Biochemist: The target is a putative Se/S carrier protein-like domain-containing protein from Eubacteriales, and the binder is an antibody Fv with a heavy chain (HC) and a light chain (LC), each numbered sequentially.
Target sequence: MKQSRMILCRSQSEALLLSRKLSACGIDARLARPPRSPKVRSCSWGLEIETQASDWAADCLADMPPDVWSWEDGG
Starting binder, HC then LC: VH: EVQLVESGPALVKPTQTLTLTCSFSGFSLSTSGIRVSWIRQPPGKALEWLALINIEGSNDYITYSSSLKTRLTISKDTSKSQVVLTMTNMDPVDTATYYCARIERDPVTRKLYIDLWGRGTLVTVSS VL: QPVLTQPPSASGTPGQRVTISCSGSSSNIGANTVSWYQQVPGTAPKLLIYGNNKRPSGVPDRFSGSKSATSASLAISGLQSEDEADYYCAARDSSLPFVWVFGGGTKLTVL

The two are predicted to dock like this:
């Protein structure tokens, strides 16, 4: 089982916004470029979090529009 | 049959630290996915959310009101089925009824809502 | 000022229908679901409505909720004397890094 997961964001500014929301929920997120893949756009940015924070991260971001973020691994 | 009960001092002097305890019955804090908040209401004023602890197995995830976060600490004591809030440097404007509450998740939408409140405890801050 | 705006009072006679409004913004009610709480003085607040219009078990169907854009409404039909209480709306607010916001409350009097 992977110890970390990545949240995909459409831009660096969205990644920074979501990083602040996650931090307010007590989730440390590390800004990083996502691994290359066919589904990753060139302007995409990622937020790495601990895998065990996945449910709480989804809860904390539940008020965001559905297109703002996704799991890099498909969910 | 789930209940939340707040306890703590009724009177605190300015500059002192307030410690409030939320005691639970009818479920265990060792269970994953338990979310507890503190909320206060000054006399005649609006309810104000203070803090939340999300209890996730070995990790707890904590959020604080941004305006009060430097004064607040929330923690758990699973052996006593309690959540504890401390608030430093109390001032008369902090006089309020303090509530603990459980936060639930709508399983369809994942939206969070307060589903259960304690009866509240009045804390007066006065010289 | 409370972040969500409610009328400070409302009144009705037994059997009537009363509505209580809750006005917010795009970052709270517009982006999130609304919940409603009943508080009889001296008691804990009680959940009446969550998810804009859902009733938990044990809440009579004469309580109903609705949301349109950035506003929400609680309706109480068939008003009864036991409905005399304070009523609060609540929602999360997306403009801050995780915060709950509340209405100032509405004191309902049954005449």
């Amino acid at each position: 089982m992977k110890q970390s997961r990545m949240i995909l964001c459409r831009s660096q500014s969205e990644a920074l916004l979501l990083s602040r929301k996650l931090s307010a929920c007590g989730i440390d997120a590390r800004l990083a470029r996502p691994p290359r893949s066919p589904k990753v756009r060139s302007c995409s940015w990622g937020l790495e979090i601990e895998t065990q924070a996945s449910d709480w991260a989804a809860d904390c971001l539940a008020d965001m529009p559905p297109d703002v973020w996704s799991w890099e691994d498909g969910g | 049959e789930v209940q939340l009960v707040e306890s703590g001092p009724a009177l605190v002097k300015p500059t002192q630290t307030l410690t409030l305890t939320c005691s639970f019955s009818g479920f265990s804090l060792s269970t994953s996915g338990i979310r507890v908040s503190w909320i206060r209401q000054p006399p005649g004023k609006a309810l104000e959310w203070l803090a939340l602890i999300n209890i996730e197995g070995s990790n707890d995830y904590i959020t604080y009101s941004s305006s009060l976060k430097t004064r607040l600490t929330i923690s758990k004591d699973t052996s006593k089925s309690q959540v504890v809030l401390t608030m430093t440097n109390m001032d008369p404007v902090d006089t309020a009824t303090y509530y603990c509450a459980r936060i639930e998740r709508d399983p369809v939408t994942r939206k969070l809502y307060i589903d259960l409140w304690g009866r509240g405890t009045l804390v007066t801050v006065s010289s | 000022q409370p972040v969500l705006t409610q009328p400070p009072s409302a009144s009705g006679t037994p059997g009537q229908r009363v509505t209580i409004s809750c006005s917010g913004s795009s970052s709270n009610i517009g982006a999130n679901t609304v919940s409603w709480y009943q508080q009889v003085p001296g008691t804990a607040p009680k959940l009446l409505i969550y998810g804009n219009n859902k009733r938990p078990s044990g809440v009579p169907d004469r309580f109903s909720g609705s949301k349109s854009a950035t506003s929400a409404s609680l309706a109480i039909s068939g008003l009864q004397s036991e409905d005399e209480a304070d009523y609060y709306c609540a929602a999360r607010d997306s403009s801050l890094p995780f915060v709950w916001v509340f209405g100032g409350g509405t004191k309902l009097t049954v005449l």
Structures and outcomes here are computed, not measured: every effect we discuss rests on an interface score from a structure prediction model.
Round 1 makes two replacements, HC Y61N and LC F98W. In the starting design, HC Y61 in CDR-H2 lies against target I27, A53 and W56, while LC F98 in CDR-L3 lies against target C25. What happens?

Structural biologist: The pair ranks far worse than the starting design, which remains the current lead. Neither new side chain can be placed with confidence, so there are no new contacts to read. Both replacements change aromatic residues at the interface, and this round can't say which one matters.

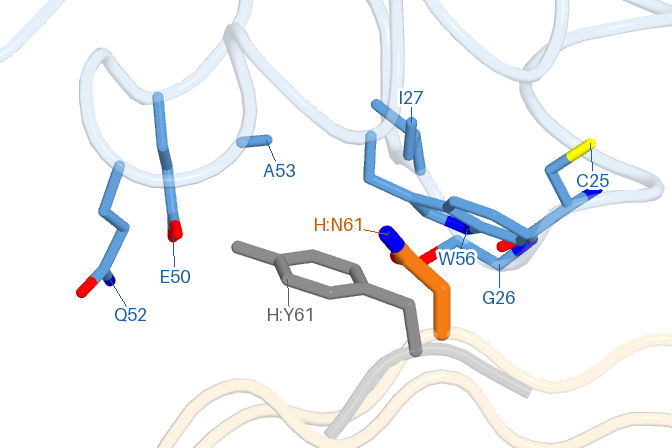
HC Y61N laid onto the earlier pose, old side chain gray, new one orange, and target residues C25, G26, I27, E50, Q52, A53 and W56 blue. Throughout, dashed lines are the polar contacts of just the one model drawn; the description keeps to bonds found in a majority of the models.

Biochemist: Round 2 pairs HC N59D with LC P97G. HC N59, in CDR-H2, hydrogen-bonds to target E50 and Q52 and rests on Q52. LC P97, in CDR-L3, touches target A24.

Structural biologist: This also ranks far worse, and the lead is unchanged. The model gives no reliable placement for D59 or G97. One likely problem is charge, since D59 would put a negative group near the target's own negative E50. The loss of P97 may contribute too; the two aren't separated.

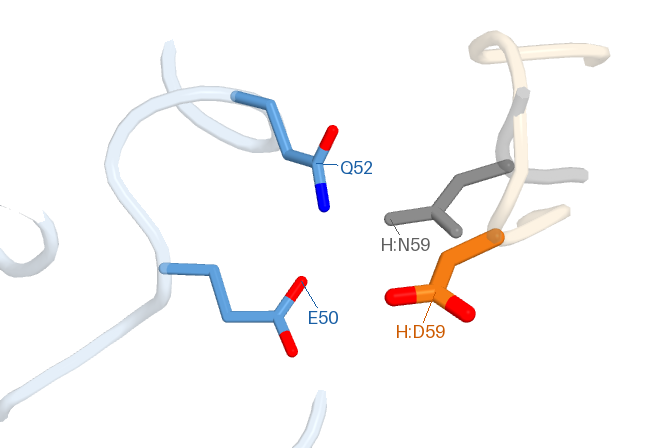
HC N59D laid onto the earlier pose, with target residues E50 and Q52.

Biochemist: Round 3 is LC F98W by itself, with HC Y61 left in place. F98 still sits against target C25.

Structural biologist: On its own, F98W ranks far worse than the current lead, so it isn't kept. That is enough to account for a large drop in round 1. W98 has no trustworthy pose. Tryptophan is also aromatic, so the likelier difficulty is its extra bulk.

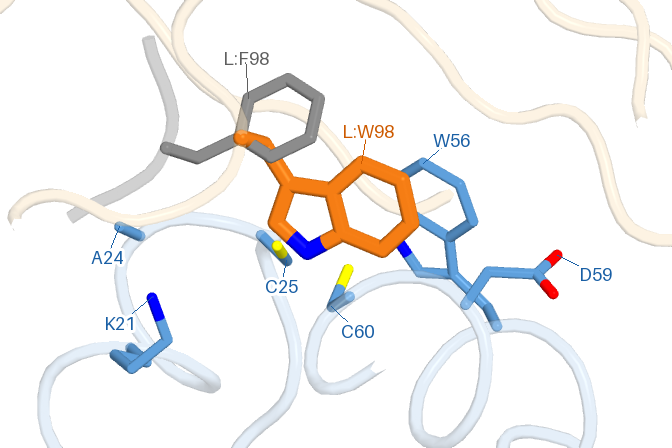
LC F98W laid onto the earlier pose, with target residues K21, A24, C25, W56, D59 and C60.

Biochemist: Round 4 is the other half, HC Y61N alone. To recap, Y61 covers target I27, A53 and W56.

Structural biologist: It ranks about the same as the lead, and the starting design is still the one carried forward. The binder shifts on the target. N61 keeps only W56, HC N59 loses its hydrogen bond to Q52, and HC I62 loses a backbone-to-backbone hydrogen bond with G26. In exchange, HC R35 leaves W56 and forms salt bridges with D55 and D59. Those gains may roughly offset the lost contacts.

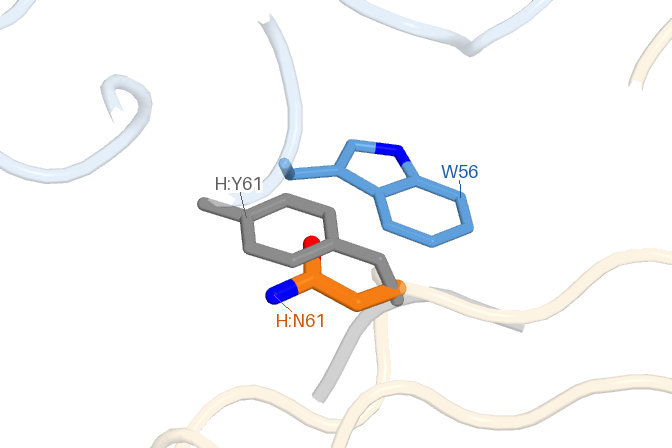
HC Y61N in its new pose, with the old binder laid onto it and target residue W56.

Biochemist: Round 5 is HC N54D. N54, in CDR-H2, lies against target W56.

Structural biologist: It ranks far worse, and the lead stays put. D54 can't be placed confidently. Asparagine and aspartate are similar in size, so the added negative charge is the probable culprit, with target D55 right beside W56 in sequence.

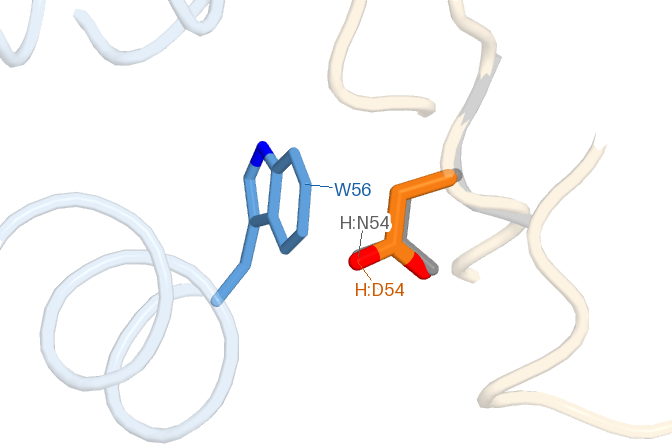
HC N54D laid onto the earlier pose, with target residue W56.

Biochemist: In round 6, HC R105H comes with LC A31S. HC R105, in CDR-H3, rests on target D59 and forms a salt bridge with it. LC A31, in CDR-L1, only grazes target D63.

Structural biologist: Far worse again, so neither is adopted. The interface isn't resolved well enough to list new contacts. Histidine is mostly uncharged near neutral pH, so a weakened salt bridge with D59 is a reasonable suspicion, though A31S can't be excluded.

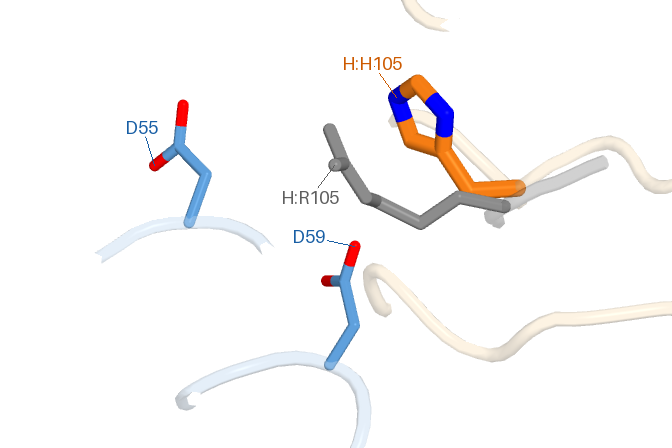
HC R105H laid onto the earlier pose, with target residues D55 and D59.

Biochemist: Round 7 changes the same heavy-chain position, R105N, along with LC R92S. R105 has its salt bridge with target D59, and the side chain of LC R92, in CDR-L3, hydrogen-bonds to the backbone of target D59 and C60.

Structural biologist: The pair ranks far worse than the current lead, which doesn't change. Neither new residue has a dependable position. Two positive charges disappear from beside an acidic stretch of the target, which probably hurts, but their shares can't be told apart.

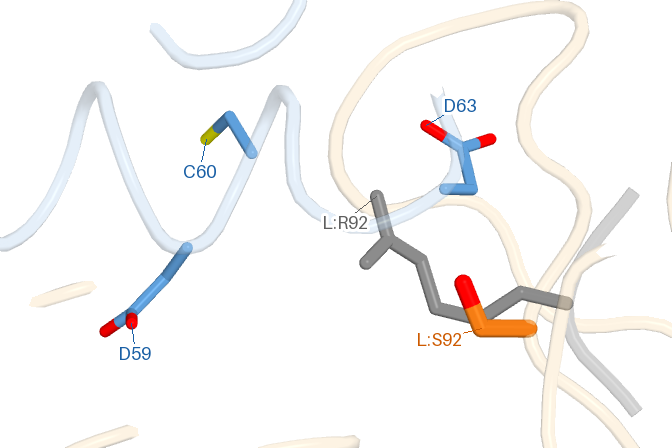
LC R92S laid onto the earlier pose, with target residues D59, C60 and D63.

Biochemist: Round 8 combines HC N54L with HC Y61N. N54 touches target W56; Y61 touches I27, A53 and W56.

Structural biologist: This one ranks better, and the double replacement becomes the current lead. L54 now lies against D55 and W56, and N61 against W56. The pose shifts, so that HC R35 bridges to D59 and HC R105 adds a salt bridge with D55. HC R35 gives up W56, HC T63 gives up A24, and the I62 backbone bond to G26 goes. Since Y61N alone changes little, the gain seems to need L54, perhaps because a greasy side chain suits W56. L54 without N61 is untested.

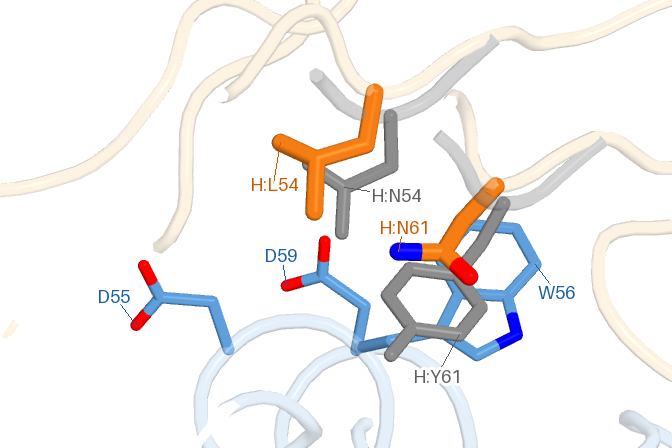
HC N54L and Y61N in the new pose, with the old binder laid onto it and target residues D55, W56 and D59.

Biochemist: Round 9 is HC R110I with LC S94E. In the current lead, the side chain of HC R110, in CDR-H3, hydrogen-bonds to the backbone of target P66 and W69 and lies against both residues. LC S94, in CDR-L3, hydrogen-bonds to target D63.

Structural biologist: It ranks far worse, and the round 8 design stays in the lead. No confident contacts emerge for either residue. An isoleucine side chain can't hydrogen-bond as R110 does, and E94 would set a negative charge near D63. Either could be at fault.

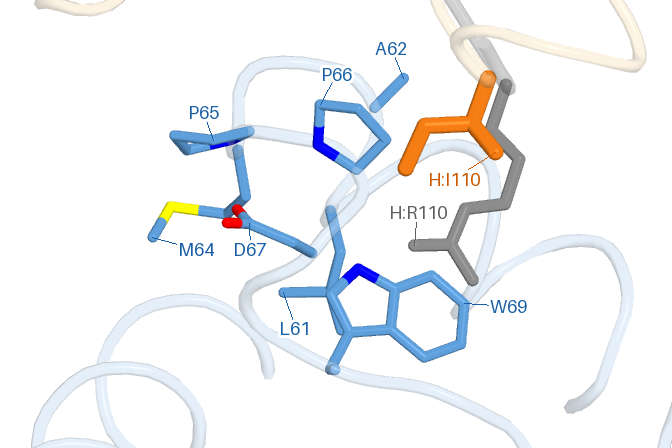
HC R110I, with target residues L61, A62, M64, P65, P66, D67 and W69.

Biochemist: Round 10 is HC K111R. The K111 side chain, in CDR-H3, hydrogen-bonds to the backbone of target A62, D63 and M64.

Structural biologist: K111R ranks better and is carried forward. R111 hydrogen-bonds to the backbone of D63 and also lies against that residue. The contact list doesn't fully explain the gain: fewer backbone partners remain, and HC R105 loses its salt bridge with D55. Arginine does keep the positive charge next to an acidic residue.

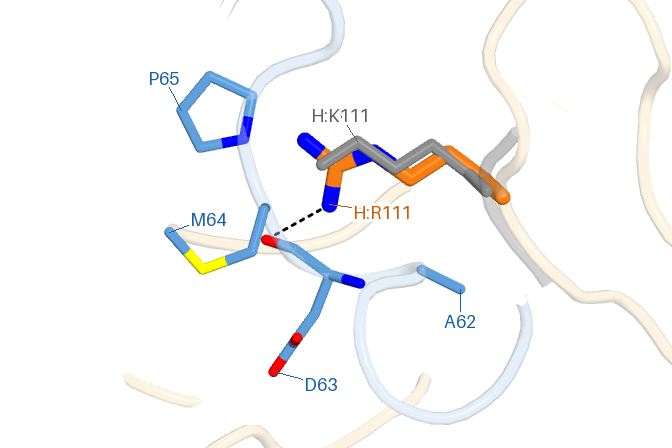
HC K111R, with target residues A62, D63, M64 and P65.

Biochemist: Round 11 is HC R35H. R35, in CDR-H1, sits against target D59 and forms a salt bridge with it.

Structural biologist: That single replacement ranks far worse, so R35 stays. H35 has no settled pose. The likely reason is the loss of a dependable positive charge opposite D59.

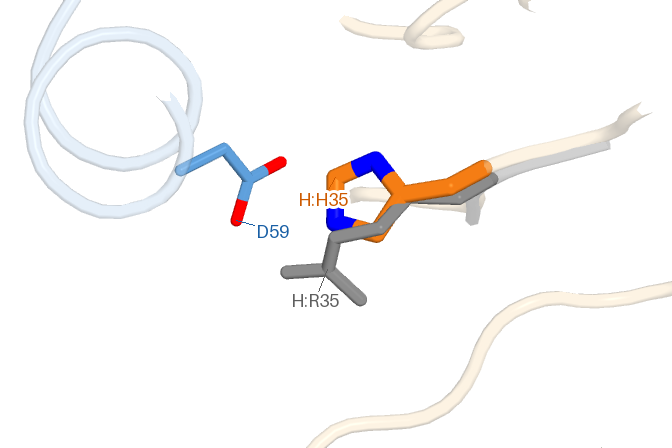
HC R35H laid onto the earlier pose, with target residue D59.

Biochemist: Round 12 brings HC L54I and HC E56D together. L54 lies against target D55 and W56. E56, also in CDR-H2, rests on D55 despite the like charge, and its side chain hydrogen-bonds to the backbone of W56.

Structural biologist: Together they rank far worse, and the lead holds. The pose shifts. I54 and D56 both touch W56, but neither touches D55. Elsewhere, HC L52 loses W56, HC R110 loses its packing against P66, and HC R111 loses its hydrogen bond to D63's backbone. HC R105 gains only contact with A58. The negative charge at position 56 remains, and the drop can't be assigned to one replacement.

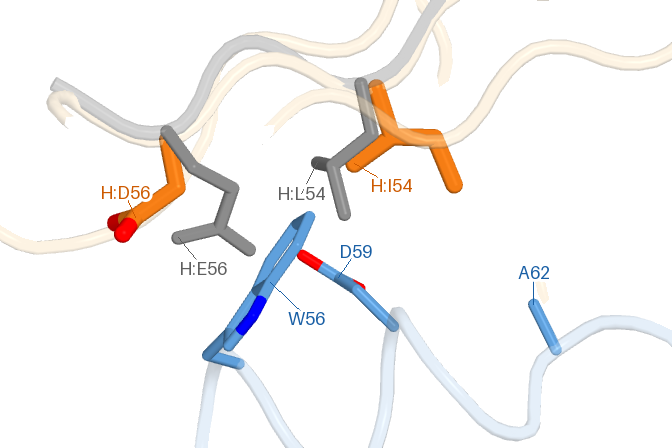
HC L54I and E56D in the new pose, with the old binder laid onto it and target residues W56, D59 and A62.

Biochemist: Round 13 is HC E56Y with HC R110D. E56 sits beside target D55 and hydrogen-bonds to W56's backbone; R110 holds the backbone of P66 and W69.

Structural biologist: Far worse than the current lead, so both are dropped. Y56 just reaches D55, and D110 has only a marginal contact with A62. Losing R110's hold on P66 and W69 is a plausible cause, but E56Y changes at the same time.

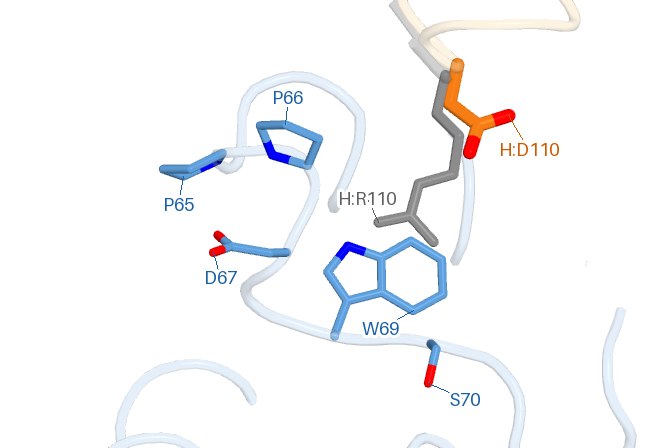
HC R110D, with target residues P65, P66, D67, W69 and S70.

Biochemist: Round 14 pairs HC E56N with LC V99R. E56 has the contacts just described, and LC V99, in CDR-L3, has no steady contact with the target.

Structural biologist: The pair ranks better and becomes the current lead. N56 makes only slight contact with Q52 and D55, and R99 still has no steady target contact. HC R105 regains its salt bridge with D55, and LC R92 gains a hydrogen bond to D59's backbone. Removing a negative charge beside D55 probably helps, but V99R isn't tested separately.

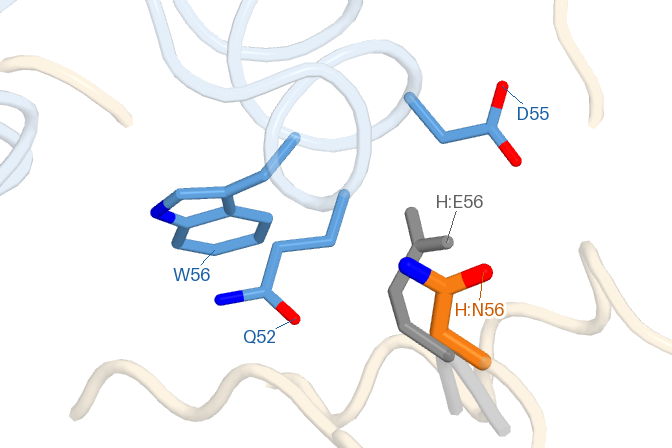
HC E56N, with target residues Q52, D55 and W56.

Biochemist: Round 15 is HC R110T with HC R111K. R110 holds the backbone of target P66 and W69, while R111 hydrogen-bonds to the backbone of D63 and lies against it.

Structural biologist: It ranks far worse, leaving the lead as it was. Neither residue can be positioned reliably. An earlier lead carried K111, so R110T is the stronger suspect: threonine is shorter and uncharged. That remains an inference.

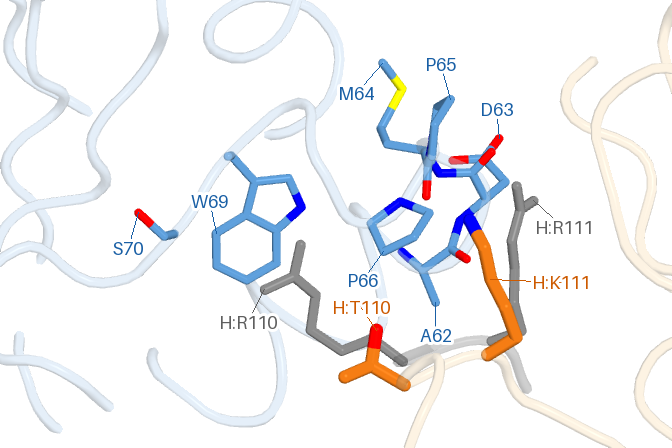
HC R110T and R111K laid onto the earlier pose, with target residues A62, D63, M64, P65, P66, W69 and S70.

Biochemist: Round 16 is HC N59R with HC R110E. N59 now only brushes target Q52, and R110 has the same hold on P66 and W69.

Structural biologist: Far worse, and not adopted. R59 does form a salt bridge with E50, and LC R92 gains contact with D63. But E110 has little more than a brush with A62, and HC R105 loses its salt bridge with D55. The new bridge evidently doesn't make up for the rest, with the loss of R110 a likely factor.

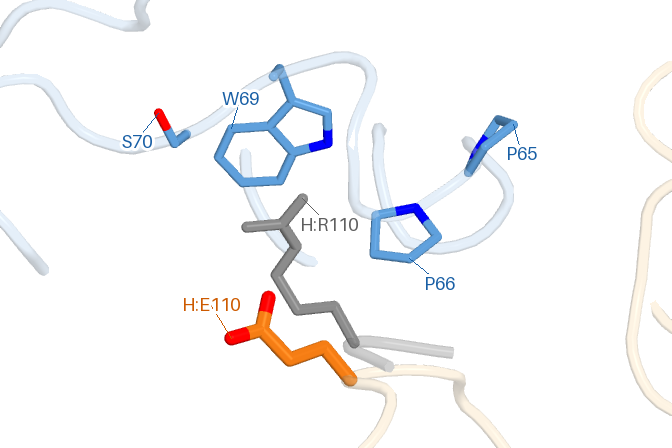
HC R110E, with target residues P65, P66, W69 and S70.

Biochemist: That was the last round. Which design stands at the end?

Structural biologist: The round 14 design, which carries HC N54L, E56N, Y61N and K111R plus LC V99R. It ranks far better than the starting design, and its modelled interface is moderately confident.
Final binder, HC then LC: VH: EVQLVESGPALVKPTQTLTLTCSFSGFSLSTSGIRVSWIRQPPGKALEWLALILINGSNDNITYSSSLKTRLTISKDTSKSQVVLTMTNMDPVDTATYYCARIERDPVTRRLYIDLWGRGTLVTVSS VL: QPVLTQPPSASGTPGQRVTISCSGSSSNIGANTVSWYQQVPGTAPKLLIYGNNKRPSGVPDRFSGSKSATSASLAISGLQSEDEADYYCAARDSSLPFRWVFGGGTKLTVL

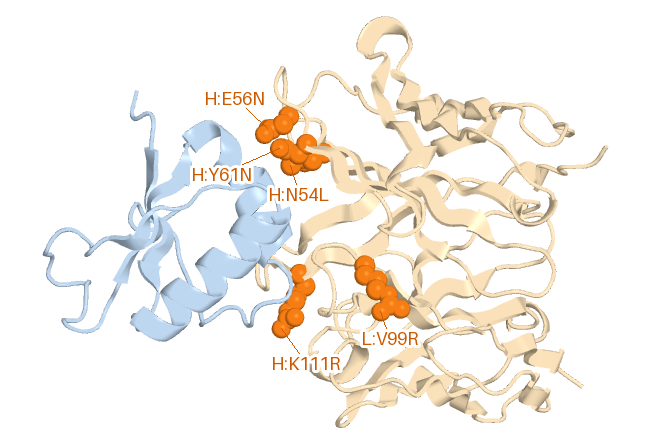
The whole final complex, target pale blue and binder pale orange, with side chains that differ from the start as orange spheres.

Biochemist: What does this target want from a binder?

Structural biologist: The predictions favor positive charge facing its acidic residues. HC R35 and R105 pair with D55 and D59, and R35H is harmful by itself. Replacing R105 with histidine or asparagine goes badly too, though always alongside another change. Arginine does best at HC 111, near D63.

HC R110 looks like an anchor on the backbone of P66 and W69. Isoleucine, aspartate, threonine and glutamate all accompany large drops there, each with a second replacement, so the case is strong but not isolated.

Around W56, the predictions favor a greasy side chain at HC 54, where leucine appears in the improved designs and aspartate fails alone. HC 61 tolerates asparagine. On the light chain, keep F98, since tryptophan fails alone. Keeping R92, S94 and P97 is the cautious choice, as each was changed only in a pair that ranked far worse.

Above all, avoid adding negative charge near E50, D55, D59 or D63. At HC 56, swapping glutamate for asparagine comes with a gain, though V99R shares that round.